Engineer: The target is a bacterial HD-GYP domain-containing protein.

Target sequence: MLLISLSHHERWDGTGYPRGLRGKEIPLLARILAVADTYDAMTSARVYRKPIGKQEAMEEIRRNSSTQFDPAIVNIFLEYLEKNEP

Starting binder: SKFLEMLINDPPRFIRENIATMSVSKLMKLIKQLNKQQLKHVRLWLSAIVYAYEKFKDELPGEYSEKTLKKYKMAYEHSKELAKKIKKIEQ

Co-folded model of the target and the binder:
């Protein structure tokens, strides 16, 4: 049996999997990478799919703050994007 | 290698499992094998770790075990050093 803890599938609100971790029970590194990976997935070019723009991706991440994502991580990540990402 | 394959195919998992525990020298050998687009993604994740750690570092001791704190500090230090080395290569 494959027992893999994929903490980045946990959701800040506790509705995720595999353990249903809630809030700060989710490892910090997993919370950081969840936001960054989601942004990267939305804005990256794909063979059959156009990426969405930076502003649209930021709005989607903001919309999922406090549900899918740690709101403090979202604030930090969006601040980073506004200062450092073209 | 198995590490390179993971870095390319599932970078968030690679970072979660290896960024704190693998030496910067080994990490750089893998990173130097990435193409330009793969490297751009890695830089984003490294920057996220650095920026978030700096914002949260004073809150961490009350939330996590000593072992976990050491892991997060090492992840931060490795990510910061890698970012510097990557800039040198891109020049």
């Amino acid at each position: 049996m494959l027992l893999i803890s994929l903490s980045h599938h946990e959701r800040w609100d506790g509705t995720g999997y595999p353990r249903g971790l809630r809030g700060k029970e989710i490892p910090l590194l997993a919370r950081i990478l969840a936001v960054a990976d989601t942004y990267d997935a939305m804005t990256s070019a794909r063979v059959y799919r156009k990426p969405i723009g930076k502003q649209e991706a930021m709005e989607e991440i903001r919309r999922n703050s406090s549900t899918q994502f740690d709101p403090a991580i979202v604030n930090i990540f969006l601040e980073y994007l506004e200062k450092n990402e073209p | 290698s198995k590490f390179l394959e993971m870095l390319i195919n599932d970078p968030p998992r690679f970072i979660r499992e290896n960024i704190a525990t693998m030496s910067v020298s080994k990490l750089m050998k893998l990173i130097k094998q990435l193409n330009k687009q793969q490297l751009k993604h890695v830089r984003l994740w490294l920057s996220a770790i650095v920026y978030a750690y700096e914002k949260f570092k004073d809150e961490l001791p009350g939330e996590y075990s000593e072992k976990t704190l050491k892991k997060y500090k090492m992840a931060y230090e490795h990510s910061k050093e890698l970012a510097k080395k990557i800039k040198k290569i891109e020049q």

Analyst: All structures and binding changes here are computational predictions, not experimental observations.

Engineer: What does I15K/R16G/I19F do to the starting binder?

Analyst: It is predicted to leave binding about the same. In binder helix 2, I15 gives up target L33, and R16 loses target H8, A30 and L33. None of the new residues makes a lasting contact. The binder shifts, bringing its L4 against target H8 and its I8 against target S5 and L33, which may compensate. The start remains the parent sequence.

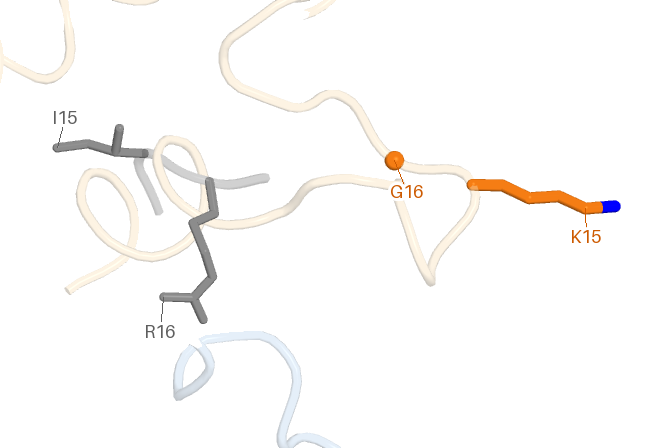
R16G and I15K, with the old binder overlaid on the new pose, old side chains gray and new orange; target residues, otherwise blue, are too distant to draw. The close-ups each come from a single predicted structure, whose polar contacts are dashed; the text follows the consensus of the predictions, so the two can differ.

Engineer: What about I49L, in helix 4?

Analyst: Predicted binding holds level. Leucine, branched differently from isoleucine, meets target I32 and L33 instead of L29. As the pose moves, binder R16 gains a salt bridge to target D37, while binder H41 loses its hydrogen bond to target D40. I49 stays.

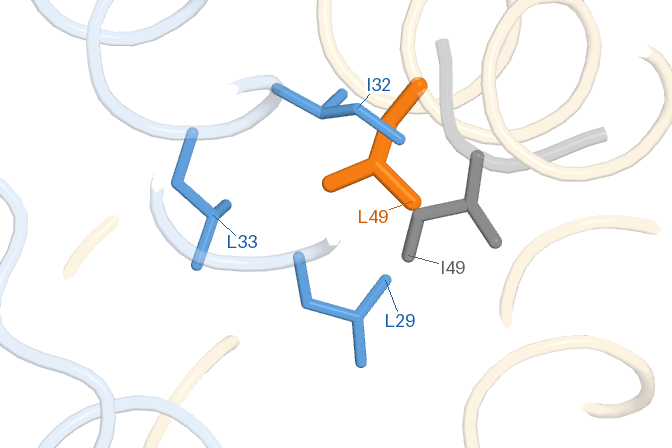
I49L with target L29, I32 and L33.

Engineer: And L44F, on the same helix?

Analyst: This mutant is predicted to bind about as well as the parent sequence. Leucine touches target D40 and F77, whereas the ring spreads across A36, Y39, F77, Y80, L81 and E85. The wider contact brings no evident benefit, and L44 stays.

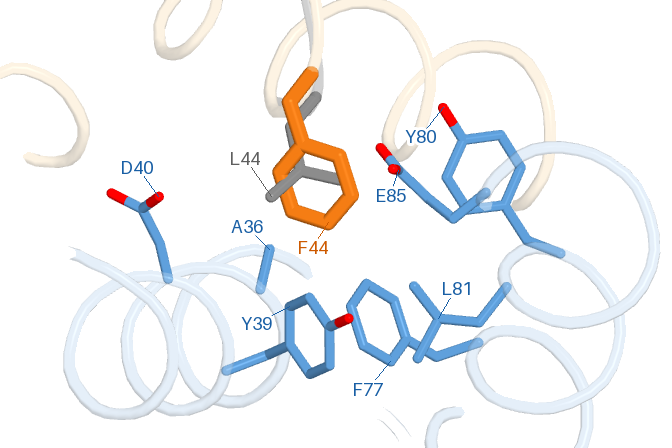
L44F among target A36, Y39, D40, F77, Y80, L81 and E85.

Engineer: How does I15L/Y51E/E63D fare?

Analyst: It is predicted to weaken binding and is dropped. In the parent sequence, I15 touches target L33, E63 touches target K24, and Y51 lies against target I76, E79 and Y80. The mutant has no reliable pose, so repulsion between the new glutamate and target E79 is only a possibility.

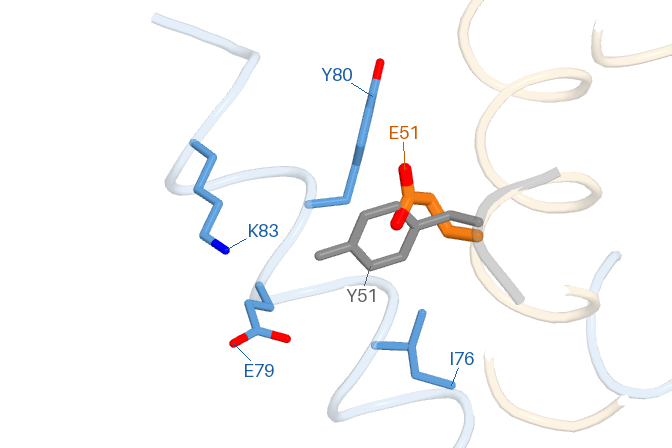
Y51E with target I76, E79, Y80 and K83.

Engineer: What happens with R16H/I49G/K55V?

Analyst: It is predicted to bind far worse, and cannot be placed with confidence. Glycine removes the side chain that meets target L29 and may loosen helix 4. Valine cannot keep lysine's salt bridge to target E79, and histidine may not reach target H8. Any of these could contribute, and none is kept.

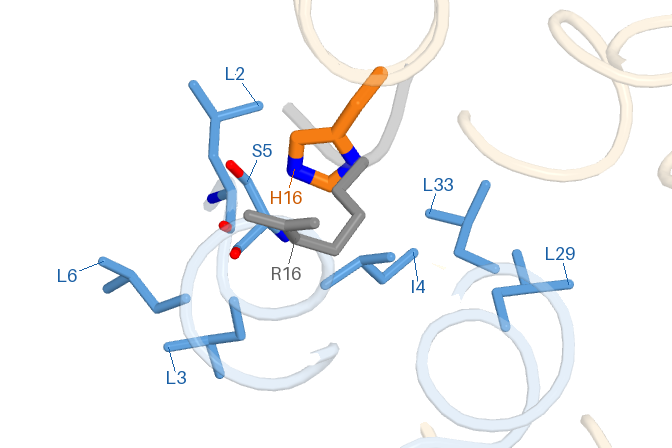
R16H with target I4, S5, L6, L29 and L33.

Engineer: And F56L?

Analyst: That is predicted to strengthen binding greatly, and it becomes the parent sequence. The helix 4 phenylalanine touches target A72, I73 and I76, while leucine keeps only I76. However, binder Y72 and A75 in helix 5 now reach target L29. The smaller side chain may let the neighboring hydrophobic surfaces settle together.

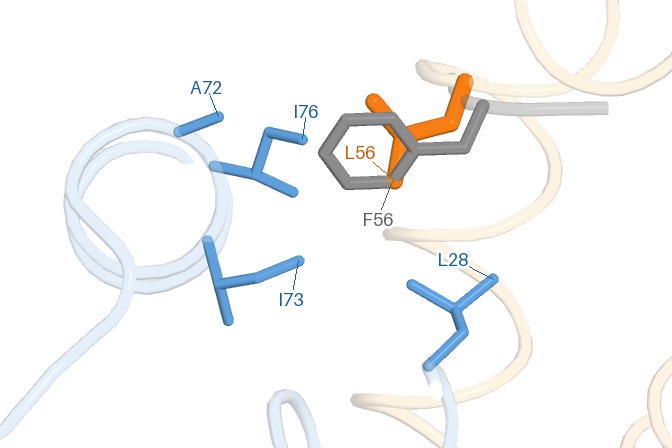
F56L with target L28, A72, I73 and I76.

Engineer: What does the charge reversal R16E do?

Analyst: Little changes in predicted binding. Arginine rests against target A30 and L33, and glutamate against S5 and A30, suggesting that positive charge is dispensable here. R16 stays.

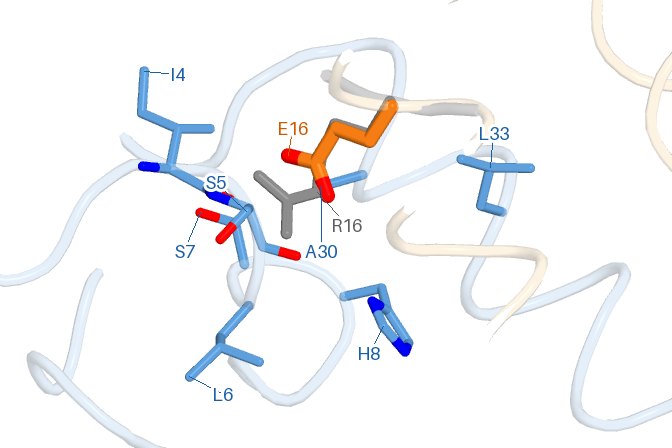
R16E with target S5, H8, A30 and L33.

Engineer: How about I19M/Q37I/S47F?

Analyst: The prediction is much weaker binding, so it is set aside. Binder positions 19 and 37 lose only glancing contacts. F47 still touches target Y80, but binder R16 leaves target A30 and binder A75 leaves target L29. The bulky ring may disturb the fit, though its effect is not isolated.

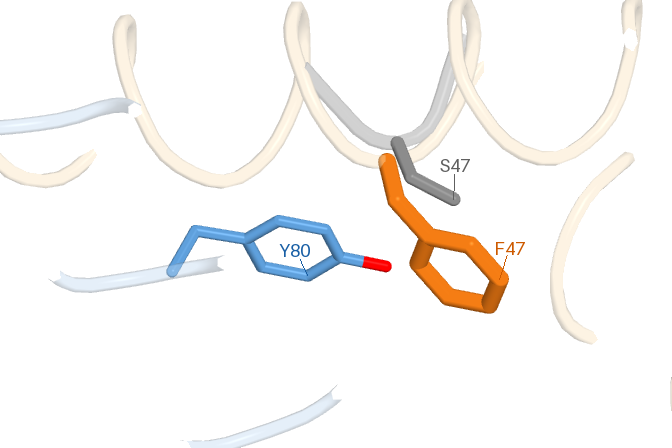
S47F with target Y80.

Engineer: What about Y51L?

Analyst: It is predicted to bind far worse. Leucine keeps target I76 and Y80 but loses tyrosine's packing and hydrogen bond with E79, and binder L44 moves from target D40 to Y80. Either the lost contact or leucine's branched shape could be responsible. The mutation is dropped.

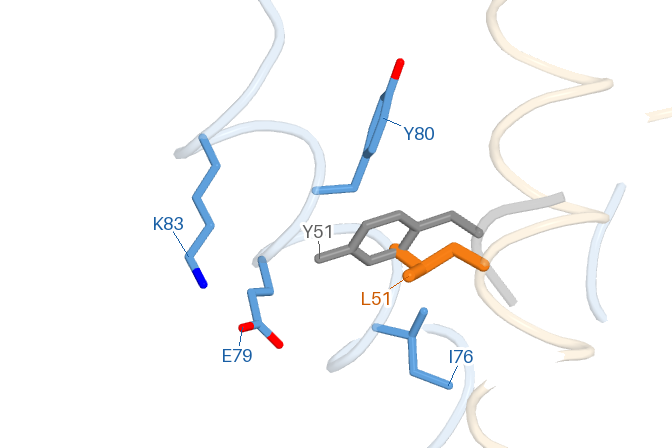
Y51L with target I76, E79, Y80 and K83.

Engineer: And I49R?

Analyst: This is predicted to weaken binding sharply. Isoleucine sits against target L29 and L33. No dependable pose emerges for arginine, but burying a charge among those leucines would probably be costly. I49 stays.

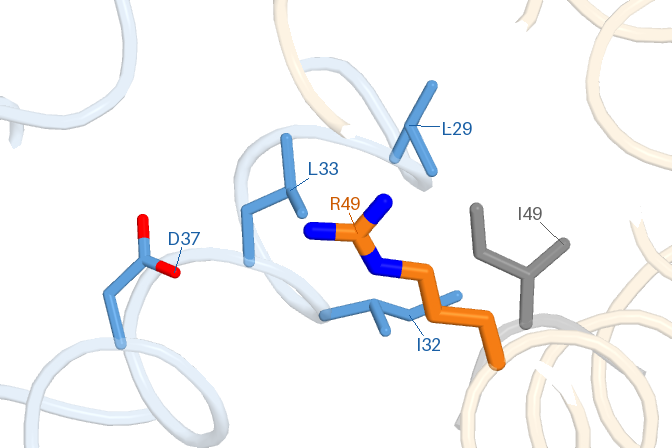
I49R with target L29, I32, L33 and D37.

Engineer: What comes of I49L/K55Y/A75V?

Analyst: The mutant is predicted to bind much worse and is not kept. L49 trades target L29 and L33 for I32, and V75 still touches target L29. Y55 retains target I76 but loses the salt bridge to E79. Since I49L alone is neutral in the starting binder, suspicion falls on that lost bridge or the extra bulk at binder position 75.

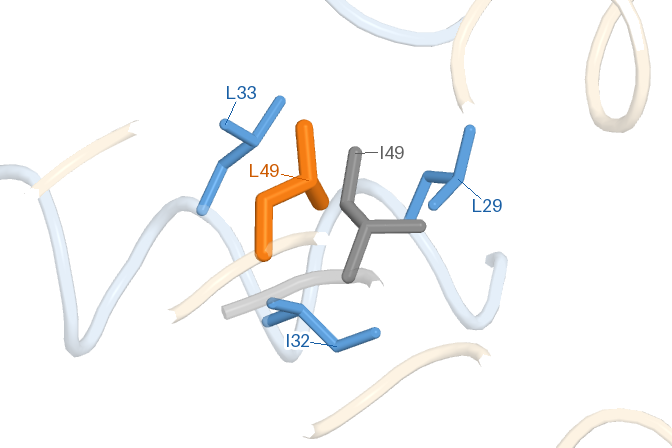
I49L with target L29, I32 and L33.

Engineer: What does R13Y do in helix 2?

Analyst: Predicted binding is essentially unchanged. Arginine only grazes target S5, and tyrosine only grazes H8, as befits a position at the rim. R13 stays.

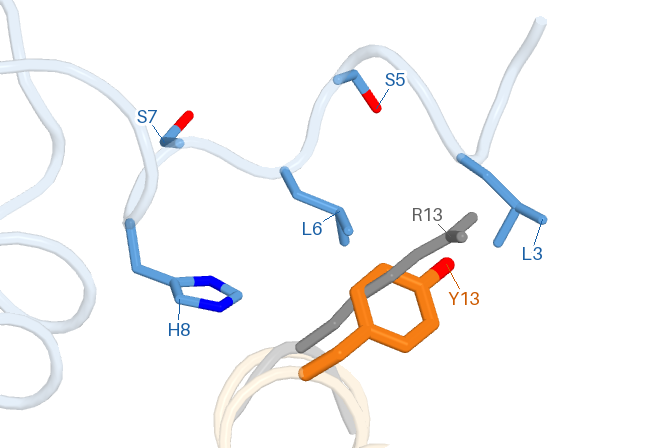
R13Y with target L3, S5, L6, S7 and H8.

Engineer: How does W45L/Y51A/E63Q compare?

Analyst: It is predicted to bind far better and becomes the parent sequence. L45 covers target L33, A36 and D37, as tryptophan does. A51 keeps only target Y80, and Q63, in a loop, gives up a salt bridge to target K24. Meanwhile, binder H41 and S47 gain hydrogen bonds to target D37 and Y80, respectively.

Smaller side chains may seat helix 4 better, but no single mutation can take the credit. Tyrosine's hydrogen bond to target E79 is evidently dispensable in this combination.

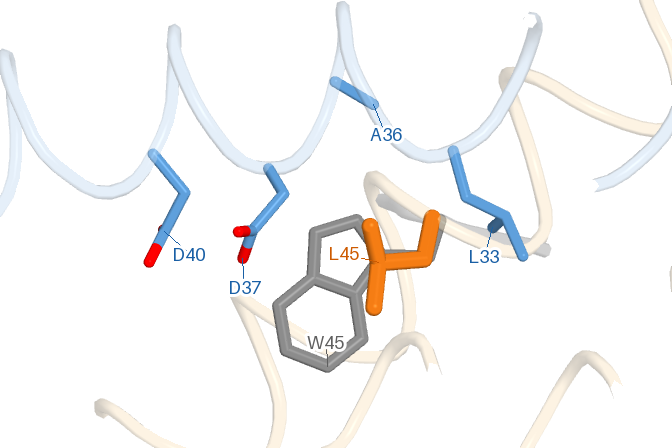
W45L with target L33, A36, D37 and D40.

Engineer: And I49L/A52Y/L56V?

Analyst: It makes no clear difference to predicted binding. Y52 extends beyond alanine's contact with target I32 to L28, I73 and I76, and L49 swaps target L29 for I32. However, V56 scarcely reaches target I76, and binder L60 loses target L28. Gains and losses may cancel, and the parent sequence stands.

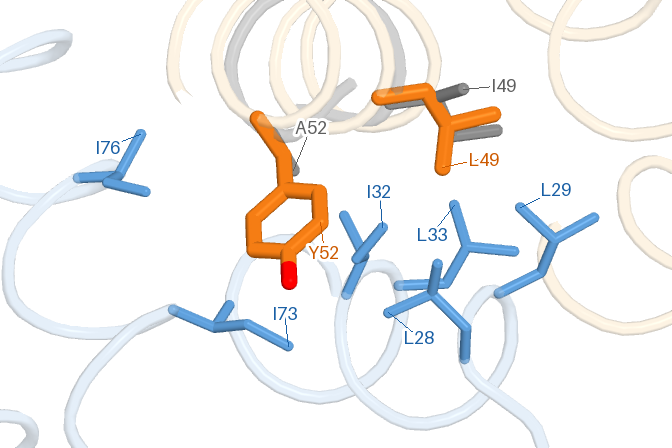
A52Y and I49L with target L28, L29, I32, L33, I73 and I76.

Engineer: What about A52Y/Q63I/Y72L?

Analyst: Binding is predicted to stay similar, so nothing carries forward. Y52 covers the same hydrophobic patch, and binder position 63 remains marginal. The smaller L72 keeps target L28 but loses L29, while binder Y64 exchanges its hydrogen bond to target R31 for contact with L28.

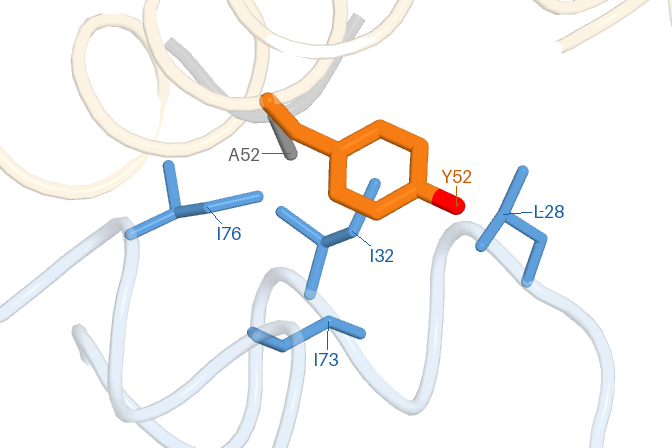
A52Y with target L28, I32, I73 and I76.

Engineer: How does Q37L/L44K/Q63W do?

Analyst: It is predicted to bind worse and is dropped. K44 forms a salt bridge with target D40 but loses leucine's contacts with Y39 and E85. Binder H41 also loses its hydrogen bond to that aspartate, perhaps through competition. L37 cannot keep glutamine's hydrogen bond to the backbone of target A45, and W63 resting on target K24 apparently does not compensate.

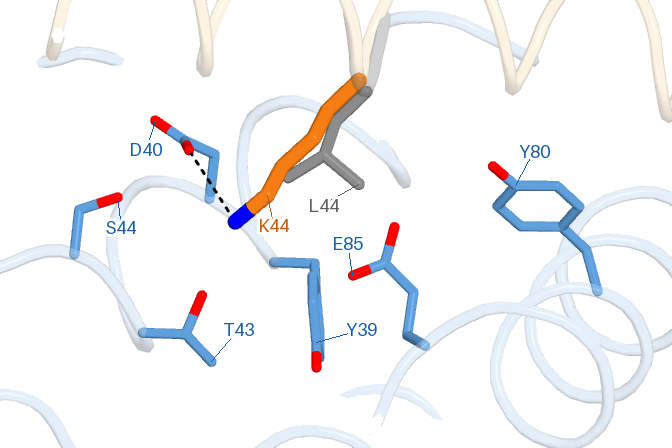
L44K with target Y39, D40, T43, S44, Y80 and E85.

Engineer: And R16E/Q37K/K70R?

Analyst: The predicted effect is neutral. E16 keeps target A30 but loses hydrogen bonds to H8 and the backbone of I4 and S5. K37 preserves the bond to target A45, and binder position 70 makes no stable contact either way. Binder Q63 gains a hydrogen bond to target K24. The parent sequence stays.

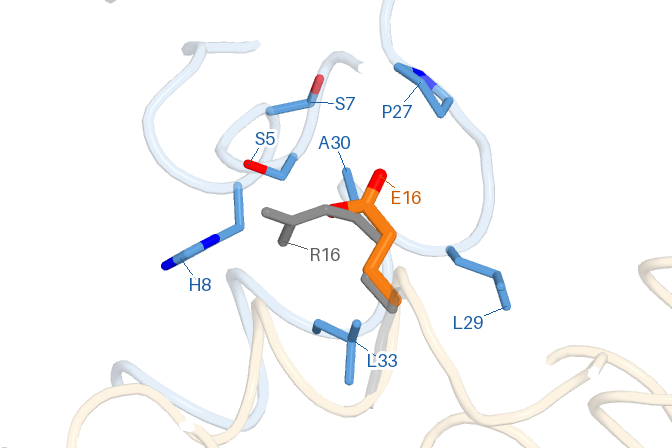
R16E with target S5, H8, A30 and L33.

Engineer: What happens with D10E/Q37E/R43Q?

Analyst: It is predicted to bind about equally well and is not adopted. The binder loses a faint contact from D10 to target H8, the hydrogen bond from Q37 to target A45, and the salt bridge from R43 to target E85. These polar contacts may add little because water competes for them.

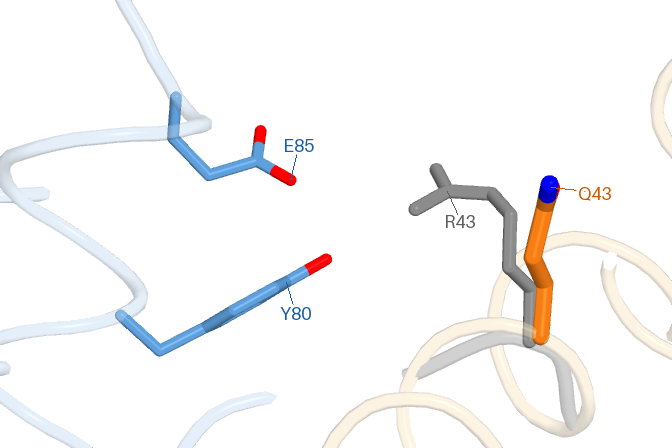
R43Q with target Y80 and E85.

Engineer: What about Q37K/H41R/Q63E?

Analyst: Predicted binding remains comparable. R41 replaces histidine's hydrogen bonds to target D37 and D40 with salt bridges, and E63 pairs with target K24. K37 keeps its backbone bond but sits near the like-charged target R46, possibly offsetting those gains. The parent sequence is retained.

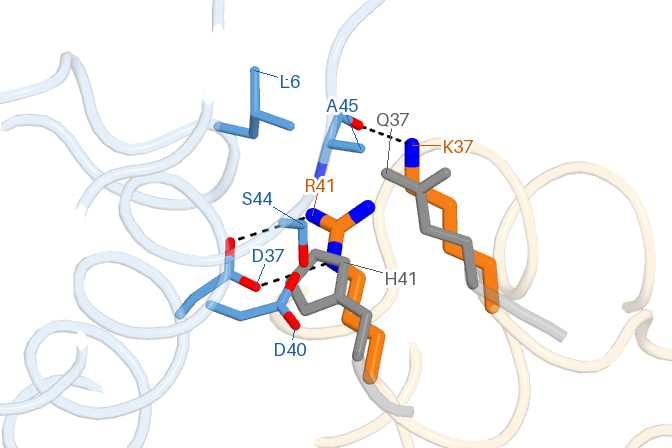
H41R and Q37K with target L6, D37, D40, S44 and A45.

Engineer: Which design is best overall?

Analyst: The one carrying W45L/Y51A/F56L/E63Q, predicted to bind far better than the start: SKFLEMLINDPPRFIRENIATMSVSKLMKLIKQLNKQQLKHVRLLLSAIVAAYEKLKDELPGQYSEKTLKKYKMAYEHSKELAKKIKKIEQ

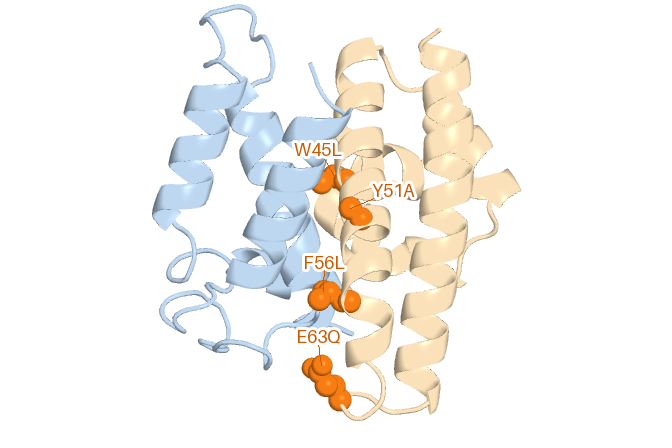
The final complex, with the target pale blue, the binder pale orange and side chains that differ from the start as orange spheres.

Engineer: What does this target want from a binder?

Analyst: The predictions favor a hydrophobic helix 4 face with modestly sized side chains. Binder L45 and I49 cover target L29, L33 and A36, while binder A48, A51, A52 and L56 meet target F77, Y80, I32 and I76, respectively. Binder L60, Y72 and A75 extend that surface over target L28 and L29.

Around this core, they favor leucine at binder position 44, histidine or arginine at 41 facing target D37 and D40, serine at 47 bonding to target Y80, and lysine at 55 pairing with target E79. The evidence for those polar residues comes from combined mutations. Binder positions 13 and 16 are forgiving, and rings at 44 or 52 are tolerated without clear gain.

The predictions argue against arginine at binder position 49 and leucine at 51 and, less certainly, against glycine at 49, glutamate at 51, lysine at 44, a ring at 47 or losing K55. They appear to reward a well-seated helix more than added bulk or extra salt bridges.